How do you cover a patch of leucine and valine that is ringed by charges? That was the problem posed by this largely helical site on eukaryotic 40S ribosomal protein S12. Nothing here rests on measurement; every structure and outcome was computed.

The target was: MSDTPAEEVADVPMAEEPAAPGEPMDIMTALQLVLKKAVAHDGLARGLNESVKAIERNNALLCVMAEDCDQPDYTKLIEALCHEHNDVAMIQVTHKLQLGEWAGLCKVDSEGEARKVVGCSCVVVTDYGEETEGLNVLTEYLKTKA

The starting minibinder, 82 residues long, was: SEEERRRLRELLLFLIRFYKKHPEEGYRILRILVRRWARRYGIEDVEELERYMKEMFEEAREGRISSEEALRRILRRYFGAQ

Every residue I name from 48 upward is the target's, and the rest are the binder's. Each design was compared with the working design, the best so far, and substitutions were kept only where I say so.

## Design 1

We begin with arginine 7 to lysine, in the binder's first helix. Arg7 lay against His83 and Glu84, hydrogen-bonded to the His83 backbone and paired with Asp87. Predicted binding strength persisted. Lysine made the same contacts, so either long, positive side chain seemed to serve.

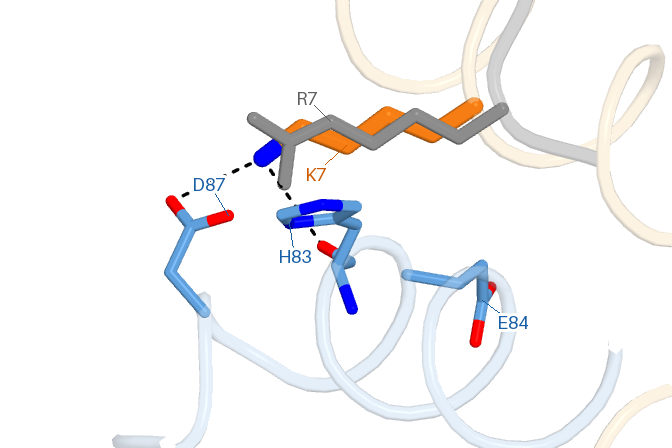
Arginine 7 (gray) to lysine (orange), with the target's His83, Glu84 and Asp87 in blue. Throughout, dashed lines are the polar contacts of just the one model drawn; the text counts only contacts that most of the models share.

## Design 2

Phenylalanine 14 to arginine replaced a ring resting on Asp73, Lys76 and Leu77. This variant was expected to bind far more tightly, and became the working design. Arginine kept Lys76 and Leu77 and formed a salt bridge with Asp73, though His22 lost its contacts. This charged rim probably preferred a polar side chain.

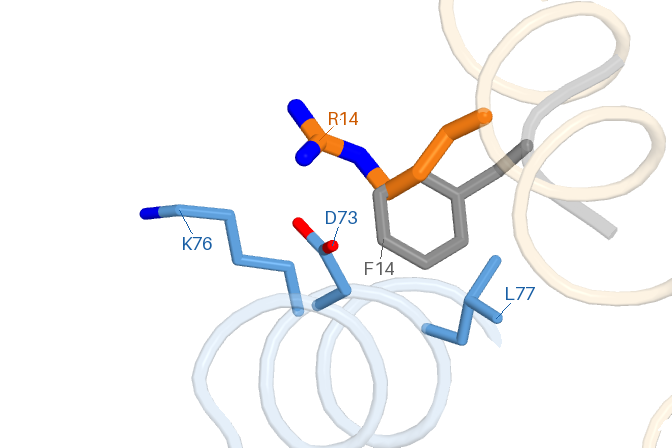
Phenylalanine 14 to arginine, beside Asp73, Lys76 and Leu77.

## Design 3

In the second helix, isoleucine 29 to valine shortened a residue then touching Tyr74, Leu77 and Leu81. The substitution tightened modelled binding and was kept. Valine met Leu48 and Val52 instead, and Leu33 reached Glu56, suggesting that the helix had settled differently.

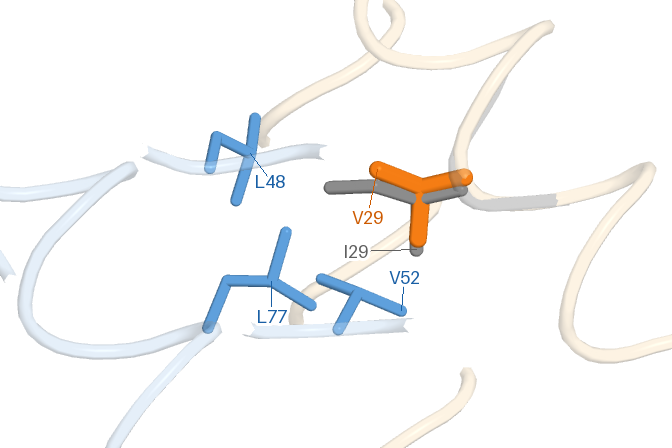
Isoleucine 29 to valine near Leu48, Val52 and Leu77, with the old binder overlaid on the new pose.

## Design 4

This design combined leucine 11 to lysine, leucine 15 to arginine, phenylalanine 18 to tyrosine and glutamate 25 to isoleucine. The first three had covered Leu48, Leu77 and Leu81 between them; Glu25 grazed Leu48. Computed binding strength shrank sharply. No reliable pose emerged, perhaps because two charges now faced nonpolar surface.

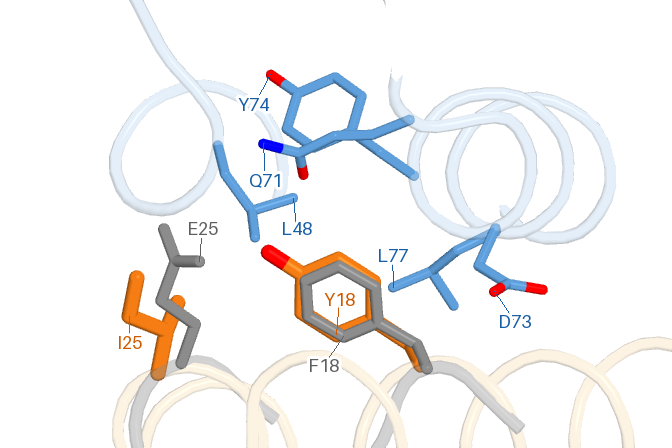
Phenylalanine 18 to tyrosine and glutamate 25 to isoleucine, overlaid on the earlier pose near Leu48 and Tyr74.

## Design 5

Arginine 7 to asparagine changed the partner of Asp87. The variant was predicted to bind less tightly than the working design. Asparagine held the His83 backbone but lost the salt bridge, a likely cost even though Arg14 gained one with Glu79.

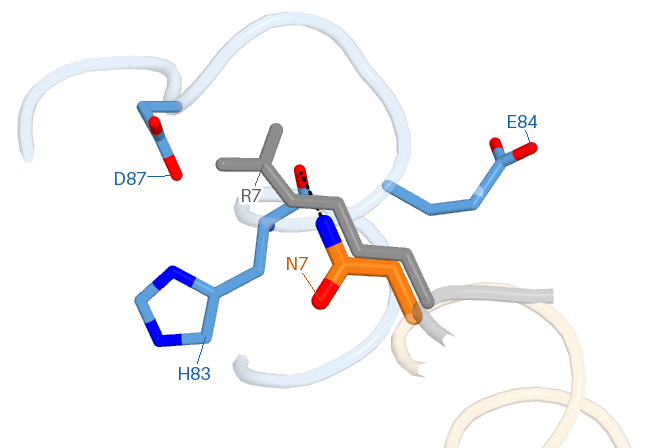
Arginine 7 to asparagine, beside His83, Glu84 and Asp87.

## Design 6

Isoleucine 32 to methionine altered a residue lying across Val52, Lys53 and Glu56. Built into the working design, it preserved predicted binding. Methionine left Glu56 but retained the other two, apparently enough for this position.

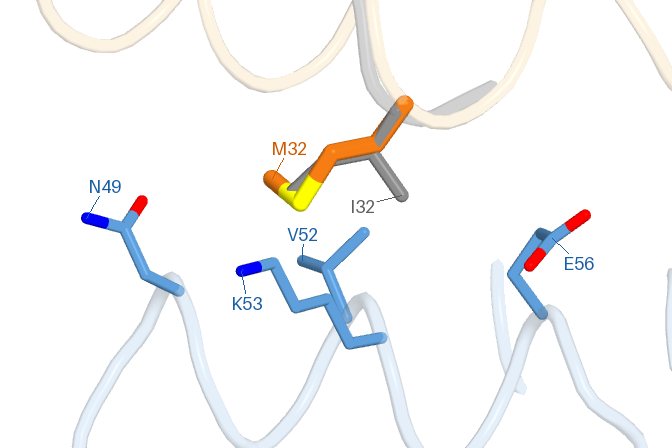
Isoleucine 32 to methionine, beside Val52, Lys53 and Glu56.

## Design 7

Next came glutamate 3 to valine, phenylalanine 18 to tyrosine, glutamate 25 to aspartate and arginine 40 to tyrosine. The glutamates had only brushed the target, whereas Phe18 sat among Leu48, Asp73, Tyr74 and Leu77, and Arg40 paired with Glu84. Modelled affinity fell steeply. The binder could not be placed confidently; burying a hydroxyl or removing the salt bridge may have contributed.

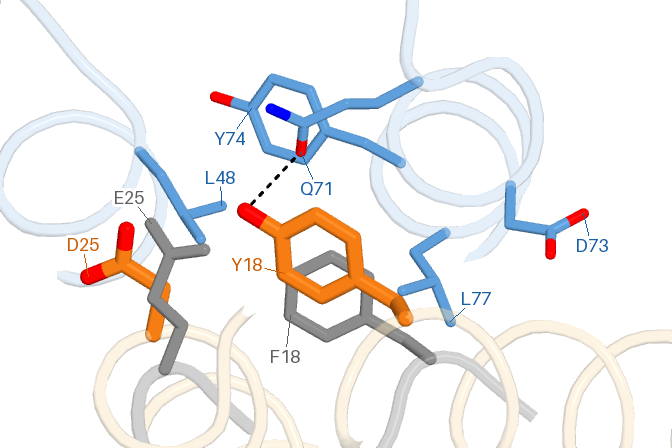
Phenylalanine 18 to tyrosine and glutamate 25 to aspartate, near Leu48 and Tyr74.

## Design 8

Arginine 14 to glutamine neutralized a residue that now touched Lys76, Leu77 and Ala80, no longer pairing with Asp73. The variant was expected to bind about as well as the working design. Glutamine kept all three contacts, suggesting that a long polar side chain sufficed without a charge.

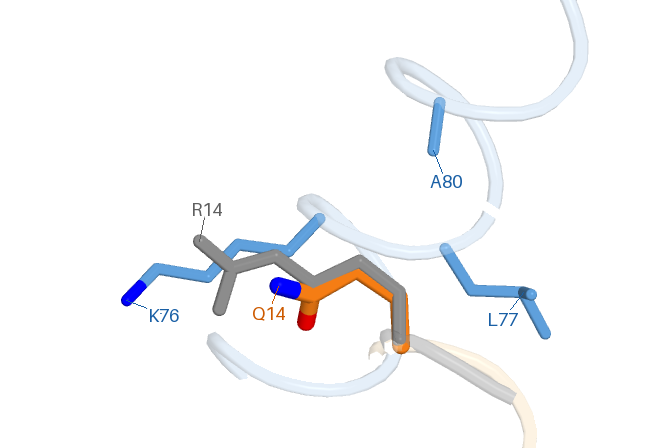
Arginine 14 to glutamine, beside Lys76, Leu77 and Ala80.

## Design 9

Leucine 11 to methionine changed a side chain nestled against Ala80, Leu81 and Glu84. It greatly loosened computed binding. Methionine traded Glu84 for Leu77, and Arg7 lost its bonds to Asp87 and the His83 backbone. Leucine's branched shape may have kept this end of the helix seated.

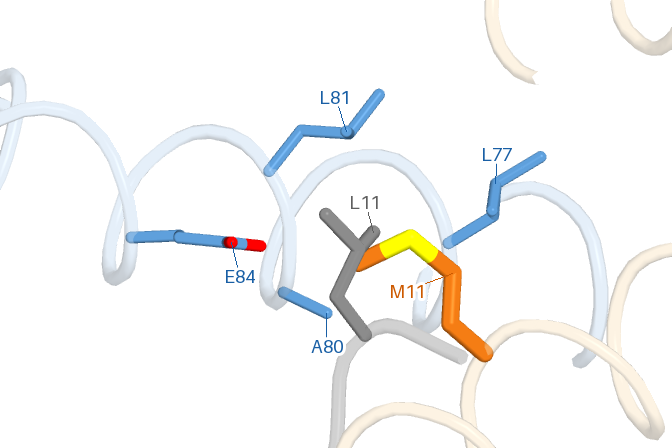
Leucine 11 to methionine, beside Leu77, Ala80, Leu81 and Glu84.

## Design 10

Here arginine 7 to glutamate accompanied leucine 8 to lysine, phenylalanine 18 to serine and arginine 36 to glutamate. The arginines had paired with Asp87 and Glu84, Leu8 skimmed Glu84, and Phe18 covered Tyr74 and its neighbors. Predicted binding strength plunged. There was no dependable pose; plausibly, acids faced acids while serine left a gap.

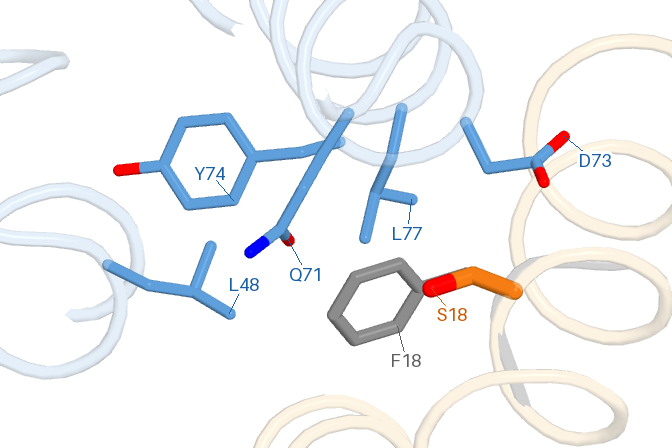
Phenylalanine 18 to serine, overlaid on the earlier pose near Leu48, Tyr74 and Leu77.

## Design 11

This design carried arginine 7 to histidine, glutamate 10 to lysine, phenylalanine 18 to tryptophan and isoleucine 32 to tyrosine. Their old partners included Asp87, Ala80 (faintly), Tyr74 and Val52, respectively. It was predicted to bind far less tightly. Its placement was uncertain, and the bulkier rings may not have fitted.

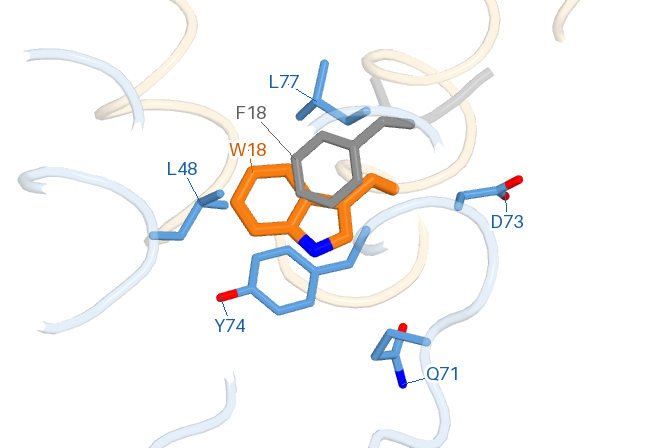
Phenylalanine 18 to tryptophan, beside Leu48, Tyr74 and Leu77.

## Design 12

Arginine 7 to serine came with leucine 8 to aspartate, leucine 11 to arginine and isoleucine 32 to arginine. The originals had met Asp87, Glu84 (lightly), Leu81 and Val52, respectively. Together the substitutions severely loosened modelled binding. No convincing complex formed, possibly because charges replaced nonpolar packing on both helices.

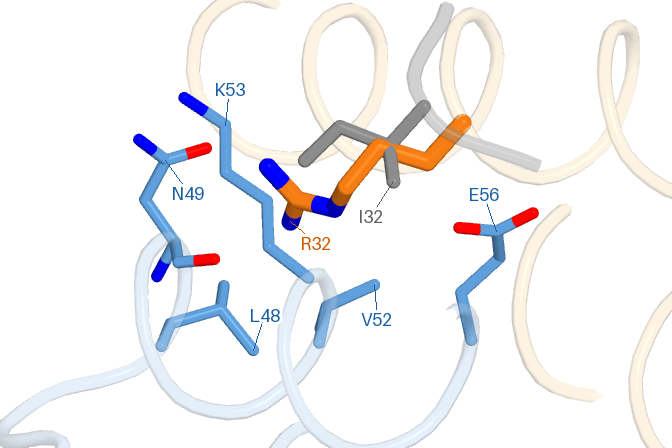
Isoleucine 32 to arginine, overlaid on the earlier pose near Val52, Lys53 and Glu56.

## Design 13

Arginine 7 to glutamine again changed the residue spanning His83, Glu84 and Asp87. Computed binding strength shrank. Like asparagine, glutamine kept the backbone hydrogen bond without the salt bridge, pointing to charge as the missing ingredient.

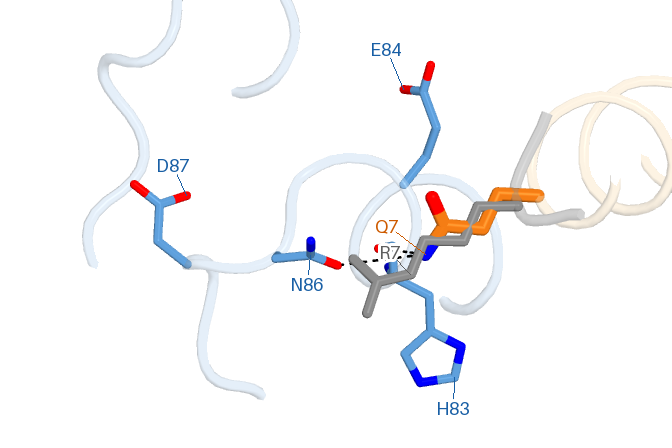
Arginine 7 to glutamine, beside His83, Glu84 and Asp87.

## Design 14

The first helix received leucine 8 to asparagine, leucine 11 to isoleucine, leucine 15 to lysine and phenylalanine 18 to glutamine. Leu8 had scarcely reached Glu84; the others lined the stretch from Asp73 to Glu84. The variant was expected to bind much more weakly. It found no trustworthy pose, probably because its nonpolar face had been broken up.

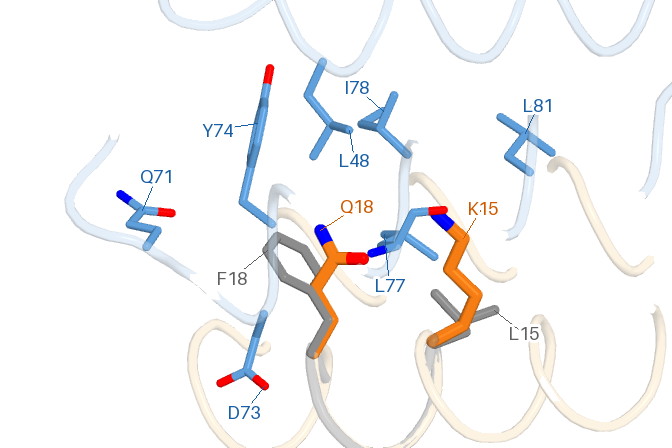
Phenylalanine 18 to glutamine and leucine 15 to lysine, overlaid on the earlier pose near Tyr74, Leu77 and Leu81.

## Design 15

Phenylalanine 18 to methionine changed only the ring among Leu48, Asp73, Tyr74 and Leu77. It loosened predicted binding drastically. Methionine retained just Leu48 and Tyr74, and distant Arg7 lost Asp87, so the ring may have helped position the whole helix.

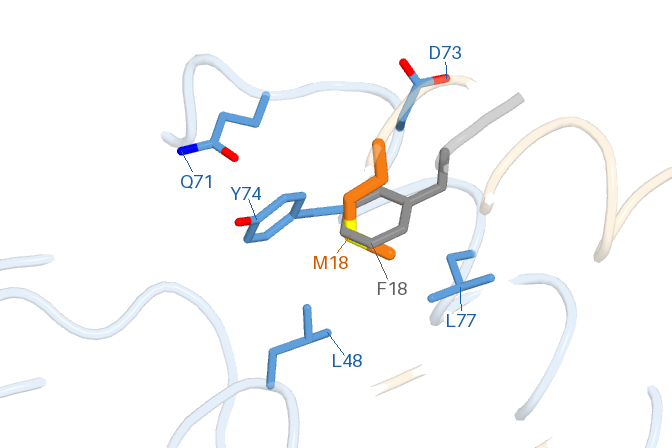
Phenylalanine 18 to methionine, beside Leu48, Asp73, Tyr74 and Leu77.

## Design 16

Arginine 36 to tyrosine replaced a residue that touched Glu56, paired with Glu84 and hydrogen-bonded to His85. Modelled affinity declined. Tyrosine touched all three but offered only a hydrogen bond to Glu84, likely a poorer match for this acidic corner.

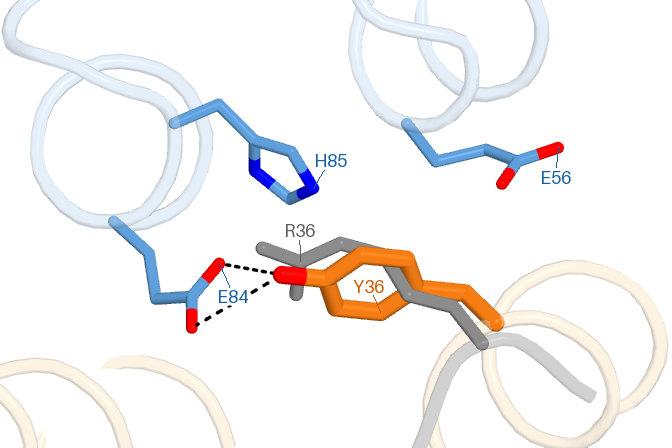
Arginine 36 to tyrosine, beside Glu56, Glu84 and His85.

## Design 17

Leucine 15 to alanine shortened a side chain resting on Leu77. The variant was predicted to bind far less tightly than the working design. No clear pose remained. One contact hardly explains so much; perhaps leucine also supported the binder's own fold.

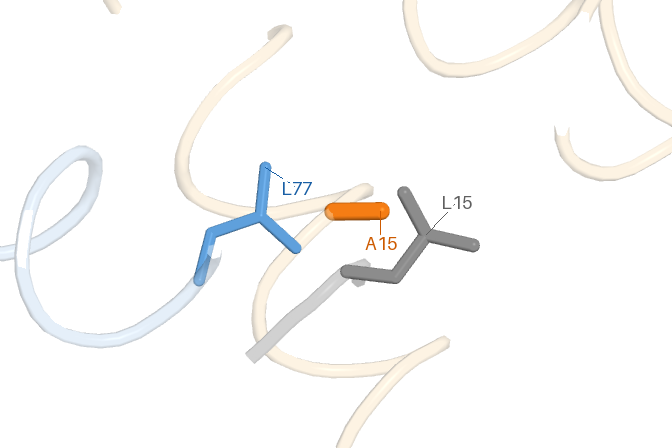
Leucine 15 to alanine, beside Leu77.

## Design 18

This design joined isoleucine 32 to methionine, tryptophan 37 to leucine, arginine 40 to lysine and valine 46 to alanine. Ile32 had touched Val52, Lys53 and Glu56, and Arg40 paired with Glu84; Trp37 and third-helix Val46 had no consistent target contact. Together they tightened predicted binding and were kept.

Met32 traded Glu56 for Asn49, Lys40 retained Glu84, Leu37 grazed it, and Ala46 stayed clear. Arg36 gained a salt bridge with Glu56, while Leu33 left Val52. The new bridge may have helped, but no single substitution can take credit, and methionine alone had been neutral.

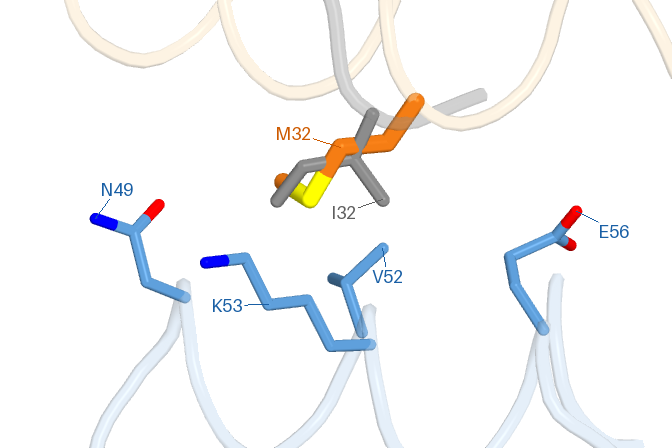
Isoleucine 32 to methionine, beside Asn49, Val52, Lys53 and Glu56.

## What the predictions favored

Design 18 was the best overall, predicted to bind far more tightly than the start. It carried Arg14, Val29, Met32, Leu37, Lys40 and Ala46.

Its sequence was: SEEERRRLRELLLRLIRFYKKHPEEGYRVLRMLVRRLARKYGIEDAEELERYMKEMFEEAREGRISSEEALRRILRRYFGAQ

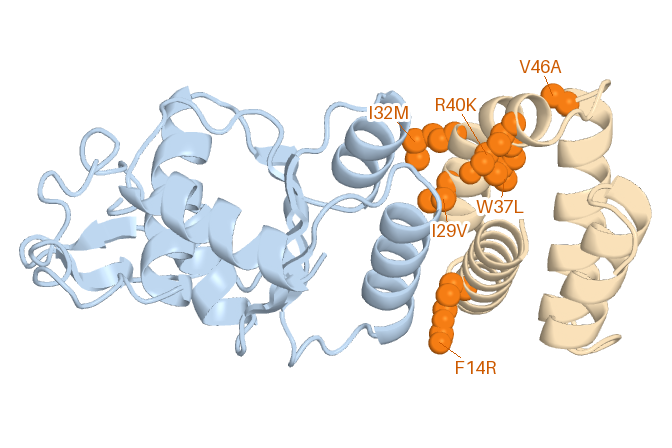
The final complex, with the target pale blue, the binder pale orange and substituted side chains as orange spheres.

The predictions favored a closely fitted nonpolar center on the binder: leucines at 11 and 15, phenylalanine at 18, valine at 29, and isoleucine or methionine at 32. Around it, they favored a long polar residue at 14 and positive charges at 7, 36 and probably 40, facing the target's Asp87, Glu56 and Glu84. They argued against neutralizing 7 or 36, shrinking 15, or putting even methionine at 11 or 18. Charges in the center also looked worth avoiding, though those were only tried alongside other substitutions.